Designing a nanobody against a plastocyanin-like domain

The target is a plastocyanin-like domain-containing protein from the Terrabacteria group: MAITLTGGMAEYDWGIDGRRFDMNQPLDGAHEIREGERVRFTITNDTEMWHPFHLHGHTYQHEGGGPRKDTSIILPKQALTVDFDADNPGLWVAHCHNIYHAETGMTTVIGYRA

The starting binder is a 123-residue nanobody: AVQLQASGGGFVQPGGSLRLSCAASGFTDDDIIMGWFRQAPGKEREFVSAIYWRYGDTYYADSVKGRFTISRDNSKNTVYLQMNSLRAEDTATYYCAASDIYYDFTPDYVQYWGQGTQVTVSS

The two are predicted to dock like this:
């Protein structure tokens, strides 16, 4: 599953996959997963700023192993691949942990498909 | 109040090594980024390396990857920068920096700065 962090300081249009999160349409562009799967996110930072990627409701491992964590900084123009278990059904969010970037629109819903 | 005390600068020949230290006090949680910026004369302050205290993940500018290693000692609240294979372009004043993860880690938004320590790589 691919997630691209987008936006910039000039337009201040922080988003995911070129979309700014819209609280009035929260399921638009939502990322769907299934209970019981091991989910892989490939998160690409297509911006000139670093972004702490934060996942709610789950902890992930970086590709290659290591401890579980819920927040990882992704440097400009770099990518991070993580894996987590879809073992906590609900509606969750993932976002840049920078408060201004998240509030501007760098947020997505992570939803469980029936 | 957060205070940062940097040390370890000096003179070294190209290809040599130095180790910088930054002791911190006054932090209340571990959602803190600590690291190093540097500034050469006539240039803007630039990111060098950082560590995310909560998980210990480390980050490097492309210009220093493979040569510099950031590390920490949790018992002393201290961050280290091991600088190997030093080059003339590494000559700069090095600044320890710290911020909460919720804000940009850039020169304009870093919450706390240490005093600079000079690193000079003689040609």
């Amino acid at each position: 599953m691919a997630i691209t962090l987008t936006g910039g300081m000039a337009e201040y249009d922080w988003g995911i996959d070129g979309r700014r999160f819209d609280m009035n349409q929260p399921l638009d562009g939502a990322h769907e997963i299934r209970e019981g799967e091991r989910v892989r996110f490939t998160i690409t930072n297509d911006t000139e700023m670093w972004h702490p990627f934060h996942l709610h409701g789950h902890t992930y491992q970086h590709e290659g192993g290591g401890p579980r964590k819920d927040t990882s900084i992704i440097l400009p123009k770099q990518a991070l691949t993580v894996d987590f278990d879809a073992d906590n059904p609900g509606l969750w969010v993932a976002h840049c942990h920078n408060i201004y970037h998240a509030e501007t629109g760098m947020t997505t819903v992570i939803g469980y498909r029936a | 109040a957060v205070q940062l005390q940097a040390s370890g600068g000096g003179f070294v020949q190209p290809g040599g090594s130095l180790r910088l230290s930054c002791a911190a006090s006054g932090f209340t949680d571990d959602d803190i980024i600590m690291g190093w910026f540097r500034q050469a004369p006539g240039k803007e302050r630039e990111f060098v390396s950082a560590i995310y205290w909560r998980y210990g993940d480390t980050y490097y500018a492309d210009s220093v990857k493979g040569r510099f290693t950031i590390s920490r000692d949790n018992s002393k609240n201290t961050v280290y920068l091991q600088m190997n294979s030093l080059r003339a372009e590494d000559t700069a004043t090095y600044y320890c920096a710290a911020s909460d993860i919720y804000y940009d880690f850039t020169p304009d938004y870093v919450q706390y700065w240490g005093q600079g320590t000079q690193v000079t790589v003689s040609s």

Residues are numbered sequentially along each chain, without an antibody numbering scheme. All structures and binding outcomes here are inferred by computation rather than measured.

The site on the target combines strand residues P52, T71, S72 and I73, loop residues W50, K69, D70, L75, H97 and N98, and helical residues I99, Y100 and H101. Of the binder's three recognition loops, CDR2 lies along the target stretch from K69 to L75, and CDR3 meets the stretch from H97 to H101. Binder I33 in CDR1, F47 and A50 in the framework, and F105 in CDR3 gather around target W50.

Round 1. The binder mutations are Y to Q at position 55, Y to Q at 103 and D to G at 104, and the variant is predicted to fall far short of the starting design. Originally, binder Y55 rests on target K69 and T71 and hydrogen-bonds to D70, binder Y103 lies against target Y100, and binder D104 hydrogen-bonds to target N98 and H101. The variant cannot be placed reliably on the target. Losing aromatic rings and a carboxylate together is a plausible cause.

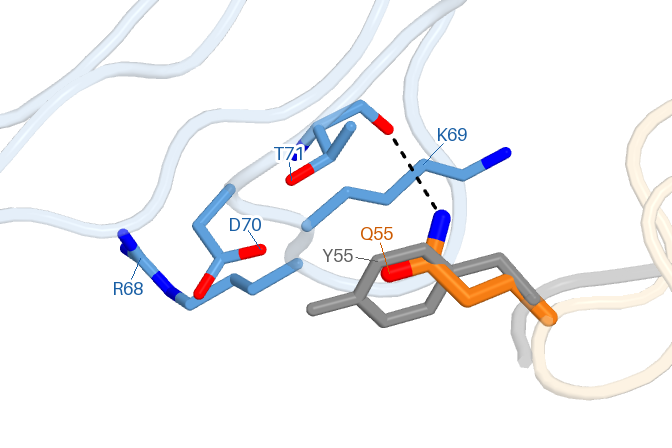
Y to Q at binder position 55 near target K69, D70 and T71, with the old side chain gray, the new one orange and target residues blue. These views use one predicted model apiece and draw its polar contacts as dashes; the description keeps to bonds found in a majority of the models.

Round 2. Relative to the starting design, I to F at position 33, Y to V at 55 and D to E at 104 make the predicted interaction much weaker. Binder I33 normally touches target W50 and I73, but no dependable arrangement emerges for the variant. Phenylalanine may crowd that spot, valine cannot make tyrosine's side-chain hydrogen bonds, and glutamate may overshoot aspartate's partners.

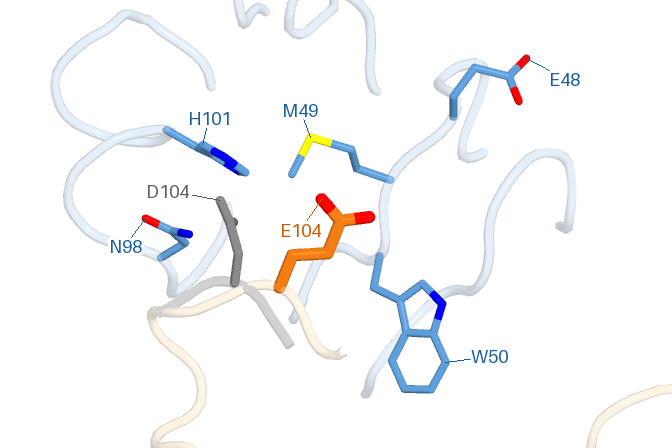
D to E at binder position 104, beside target M49, N98 and H101.

Round 3. D to E at position 57 seems to diminish predicted affinity. In CDR2, both binder D57 and its replacement form a salt bridge with target K69, so the contacts do not explain the loss. The longer, more flexible glutamate may cost more to hold in place.

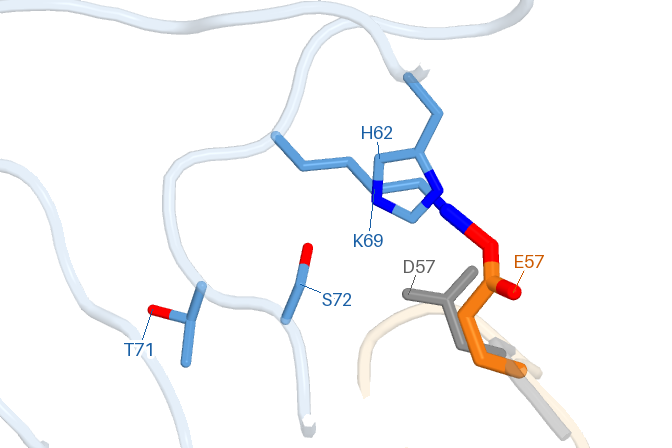
D to E at binder position 57, beside target K69, T71 and S72.

Round 4. The computed outcome for P to S at position 107, compared with the starting design, is a wash. Neither side chain at this CDR3 position keeps a lasting contact with the target, and the loop apparently manages without proline's rigidity. The mutation is not carried forward.

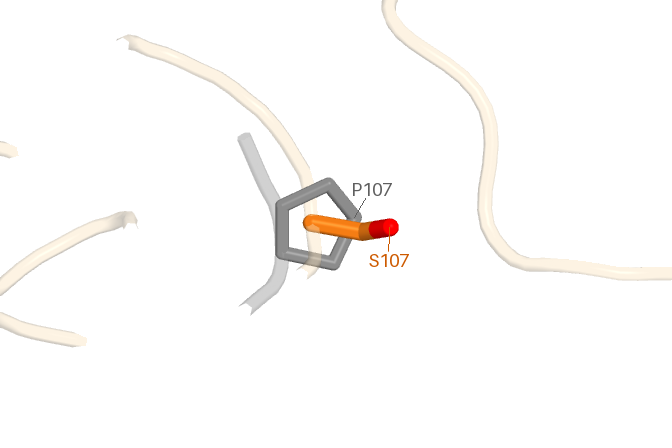
P to S at binder position 107, with no target residue near enough to draw.

Round 5. For D to N at position 57, I to V at 101 and Y to W at 102, the predicted verdict against the starting design is strongly unfavorable. Binder I101 originally leans on target P52, while binder Y102 meets target H97 and shares a backbone hydrogen bond with target I99. The variant's placement is uncertain. Removing the charge opposite target K69, trimming one side chain or enlarging its neighbor could each contribute.

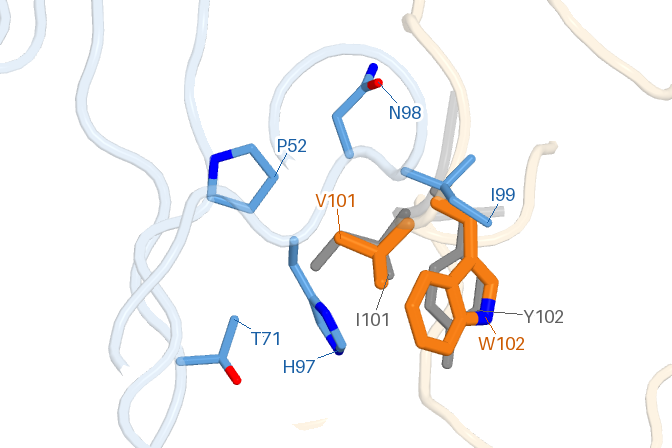
Y to W at binder position 102 and I to V at 101, near target P52, H97 and I99.

Round 6. With I to Y at position 101, D to F at 104 and F to W at 105, the modelled complex seems far more loosely bound than the starting one. The original residues reach target P52, N98 and W50 respectively; their replacements have no trustworthy contacts to inspect. All three mutations add bulk to CDR3, and one removes a hydrogen-bonding group, so crowding and lost polar pairing are both candidates.

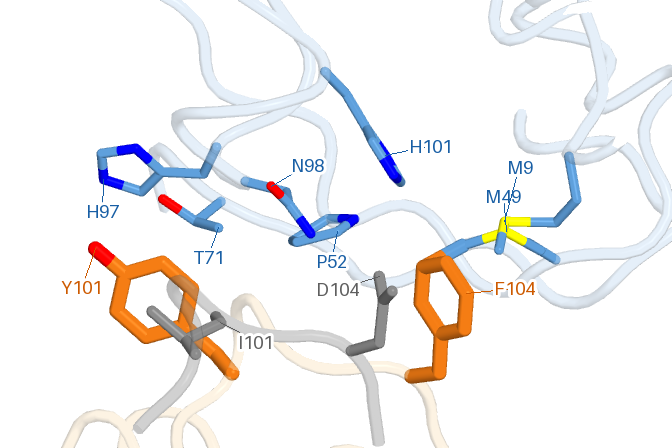
D to F at binder position 104 and I to Y at 101, near target M49, P52, N98 and H101.

Round 7. A variant with D to Q at position 57, I to H at 101 and F to V at 105 is predicted to underperform the starting design by a wide margin. It settles into no clear binding geometry. Chemically, it neutralizes the partner of target K69, offers a more polar group to target P52 and withdraws a ring from target W50. Any of these might matter.

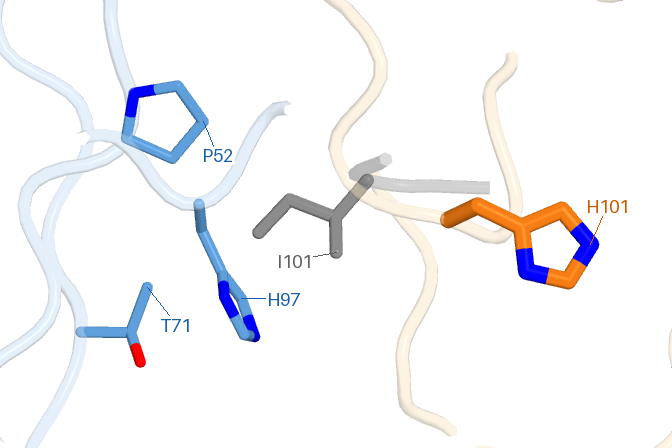
I to H at binder position 101, beside target P52, T71 and H97.

Round 8. Relative to the starting design, Y to F at position 59 makes the predicted interaction neither stronger nor weaker. Binder Y59 in CDR2 touches target I73 and L75 and hydrogen-bonds to the I73 backbone. Phenylalanine loses that bond, keeps the packing and reaches target W50, which loses contact with binder F47 and A50. The hydroxyl appears dispensable, perhaps because the new packing compensates. The mutation is not kept.

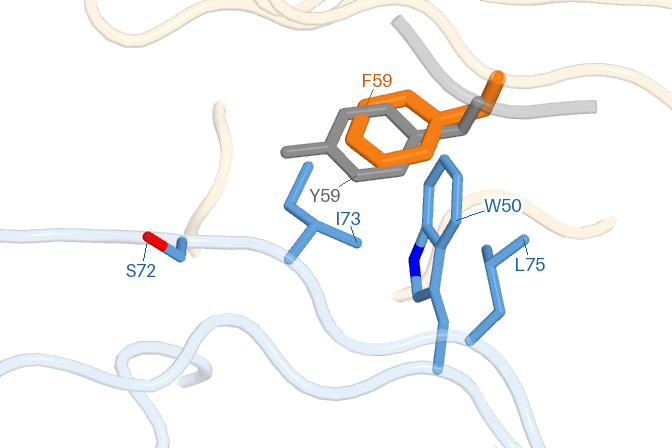
Y to F at binder position 59, beside target W50, I73 and L75.

Round 9. Together, Y to Q at position 55, Y to V at 59 and T to Y at 106 seem to cut predicted affinity sharply from the starting level. The CDR2 tyrosines originally contact the target between K69 and L75, whereas binder T106 only grazes target M49. The new contacts cannot be established. Every variant so far that lacks binder Y55 fares badly, although each carries other mutations too.

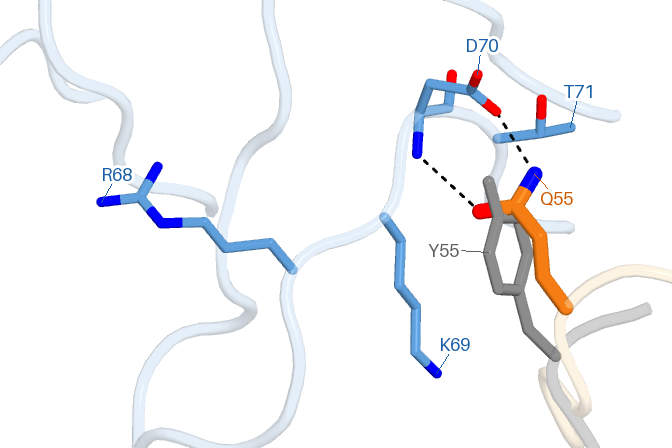
Y to Q at binder position 55, beside target R68, K69, D70 and T71.

Round 10. The computed outcome for I to Y at position 33, Y to W at 102 and D to T at 104 is a large loss against the starting design. With no reliable structure for the variant, the reasons are tentative. Larger rings may fit poorly against target W50 and H97, and threonine may fail to reproduce aspartate's hydrogen bonds to target N98 and H101.

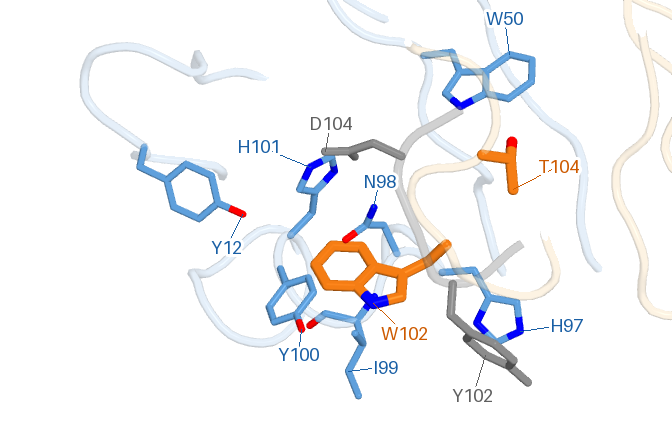
Y to W at binder position 102 and D to T at 104, laid onto the earlier design's pose near target H97, N98, I99 and H101.

Round 11. For Y to S at position 52, Y to L at 59 and F to L at 105, the predicted verdict is heavily unfavorable. Binder Y52 normally covers target T71 and I73, and the other two rings lie on target I73, L75 and W50. The variant finds no convincing fit, possibly because so much packing surface disappears at once. The starting design remains the best design so far.

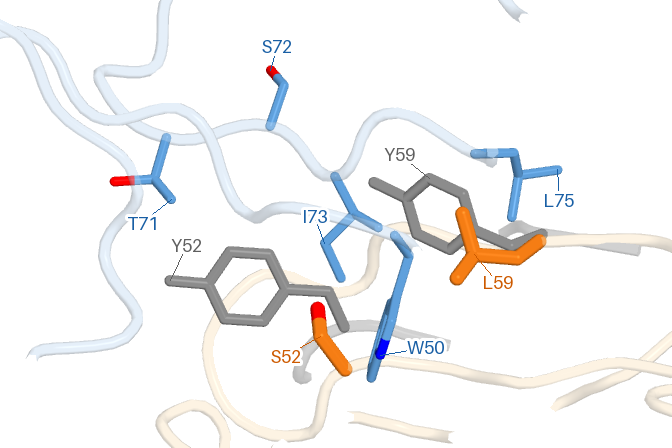
Y to L at binder position 59 and Y to S at 52, near target W50, T71, I73 and L75.

Round 12. With Y to R at position 102, Y to W at 103 and T to E at 106, the modelled complex seems more tightly bound than the starting one. Binder R102 preserves the contact with target H97 and the backbone hydrogen bond to I99, and now also presses against I99. Binder W103 stays on target Y100, and binder E106 only brushes target M49. Arginine's long hydrocarbon stem may suit this surface, but no single mutation can take the credit. All three carry forward.

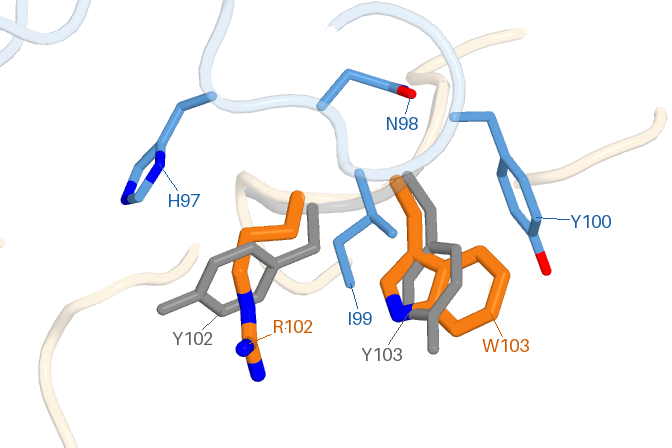
Y to R at binder position 102 and Y to W at 103, beside target H97, I99 and Y100.

Round 13. A variant with I to V at position 33, E to S at 106 and Y to D at 109 is predicted to roughly match the best design so far. The shorter binder V33 keeps target W50 but no longer reaches I73. Glancing contacts from binder positions 106 and 109 to target M49 and M9 fade, and binder D104 loses its hydrogen bond to target H101. These contacts appear to contribute little here. None of the mutations is kept.

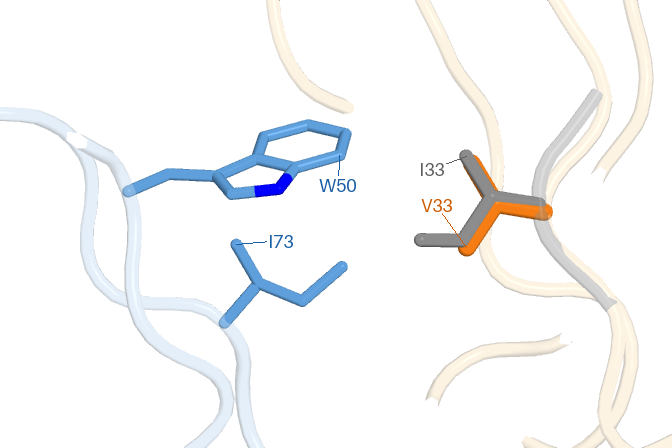
I to V at binder position 33, beside target W50 and I73.

Round 14. Relative to the best design so far, R to K at position 54, Y to V at 59 and W back to Y at 103 make the predicted interaction stronger. Binder V59 sits against target W50, I73 and L75, while binder D57 now touches target I73 and takes over the hydrogen bond to its backbone. Binder K54 skims target D70, binder Y55 adds packing there, and binder Y103 meets target I99 rather than Y100. Meanwhile, binder I33 leaves target I73, and binder F47 and A50 leave target W50. The smaller valine may let CDR2 settle closer, though its presence in round 9 shows that accompanying mutations matter. All three carry forward.

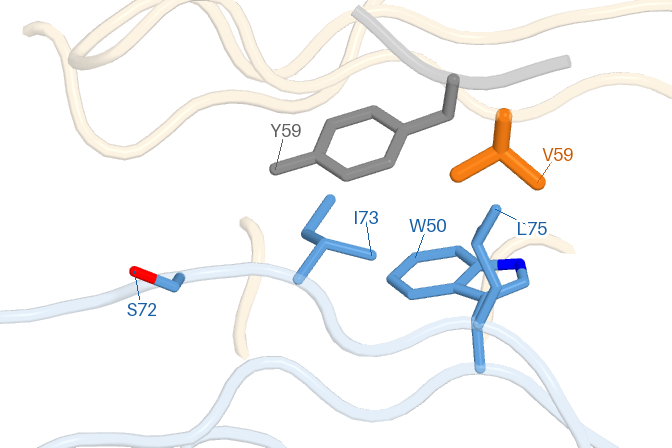
Y to V at binder position 59, beside target W50, S72, I73 and L75.

Round 15. Y to W at position 52 seems to reduce predicted affinity drastically compared with the best design so far. Binder Y52 rests on target T71 at this stage, and with tryptophan the complex has no well-defined arrangement. This lone mutation pins the loss on one position. The larger ring system probably does not fit against the target strand.

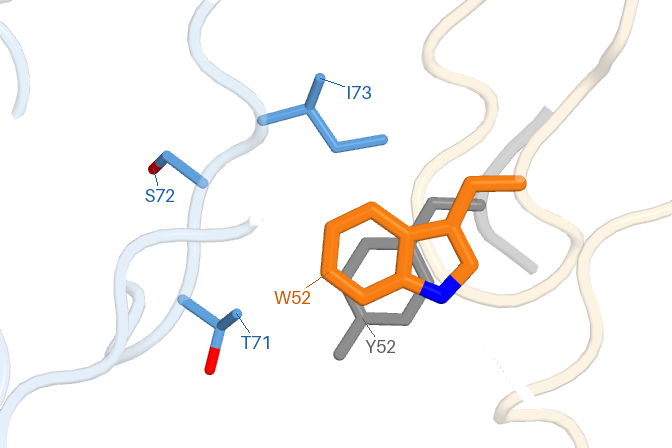
Y to W at binder position 52, beside target T71, S72 and I73.

Round 16. The computed outcome for S to G at position 99, against the best design so far, is a gain. Neither residue at this CDR3 position holds a contact with the target, yet binder Y103 regains its packing against target Y100. The effect is presumably indirect, with glycine's backbone freedom letting the loop adjust to the target helix. The mutation carries forward.

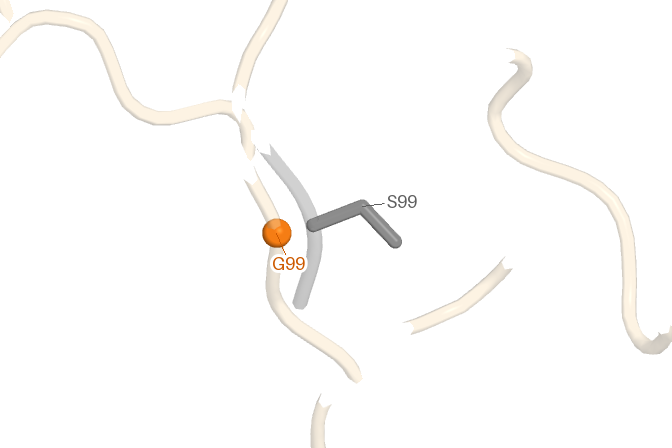
S to G at binder position 99, with no target residue close enough to show.

Round 17. For the reversions V to Y at position 59, R to Y at 102 and E to T at 106, the predicted verdict against the best design so far is strongly unfavorable. Binder Y59 reclaims the hydrogen bond to the target I73 backbone, and binder I33, F47 and A50 recover their original packing. However, binder D57 lets go of target I73, and binder D31 loses a hydrogen bond to target H97. Binder Y102 makes the same contacts as arginine, and binder T106 grazes target M49. The restored packing apparently cannot offset what is lost, though the three effects cannot be separated. The reversions are dropped.

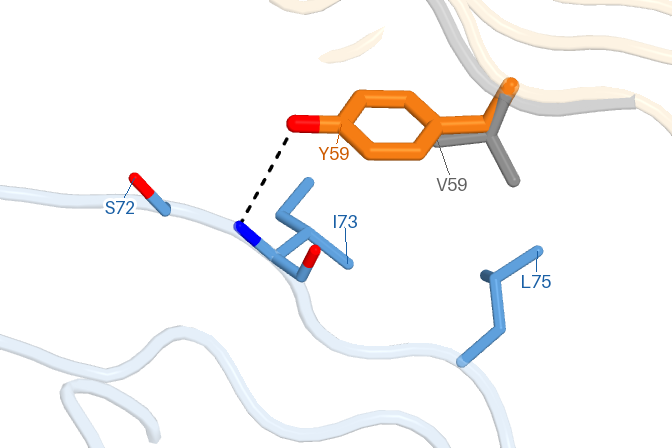
V to Y at binder position 59 near target S72, I73 and L75, with the old binder laid onto the new pose.

The best design overall comes from round 16 and is predicted to bind far better than the start, with a confidently modelled interface. It carries R to K at position 54, Y to V at 59, S to G at 99, Y to R at 102 and T to E at 106.

Its sequence is: AVQLQASGGGFVQPGGSLRLSCAASGFTDDDIIMGWFRQAPGKEREFVSAIYWKYGDTVYADSVKGRFTISRDNSKNTVYLQMNSLRAEDTATYYCAAGDIRYDFEPDYVQYWGQGTQVTVSS

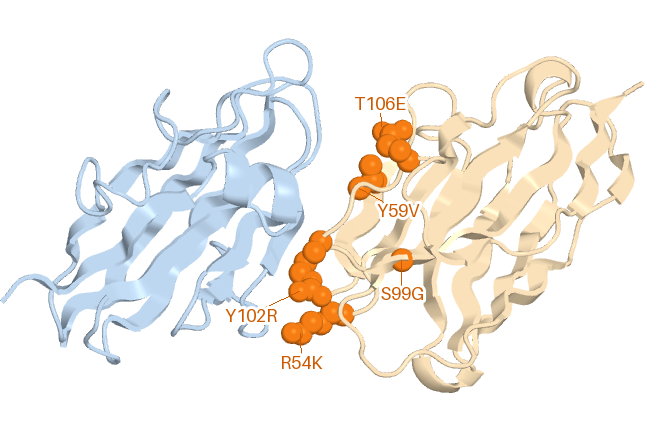
The whole final complex, with the target pale blue, the binder pale orange and side chains that differ from the start as orange spheres.

Along the target stretch from K69 to L75, the predictions favor a closely fitted CDR2. That means tyrosine at binder position 52 against target T71, tyrosine at 55 to hydrogen-bond with target D70, and a short aspartate at 57, which ends up bonded to the target I73 backbone. Binder position 59 offers a nonpolar surface to target W50, I73 and L75; valine serves in the best combination, though it is never tested alone. Aliphatic residues at binder positions 33 and 101 add cover for target W50.

Along the target stretch from H97 to Y100, the favored binder has D31 and R102 at target H97, a backbone hydrogen bond from R102 to target I99, an aromatic ring at 103 against target I99 and Y100, and D104 paired with target N98. Glycine at binder position 99 improves predicted binding without a contact of its own.

The predictions argue most directly against tryptophan at binder position 52 and glutamate at 57, conservative as both look. They also disfavor every combination tried that replaces binder Y55, I101, D104 or F105, so those residues are best retained until single mutations show which of them matter.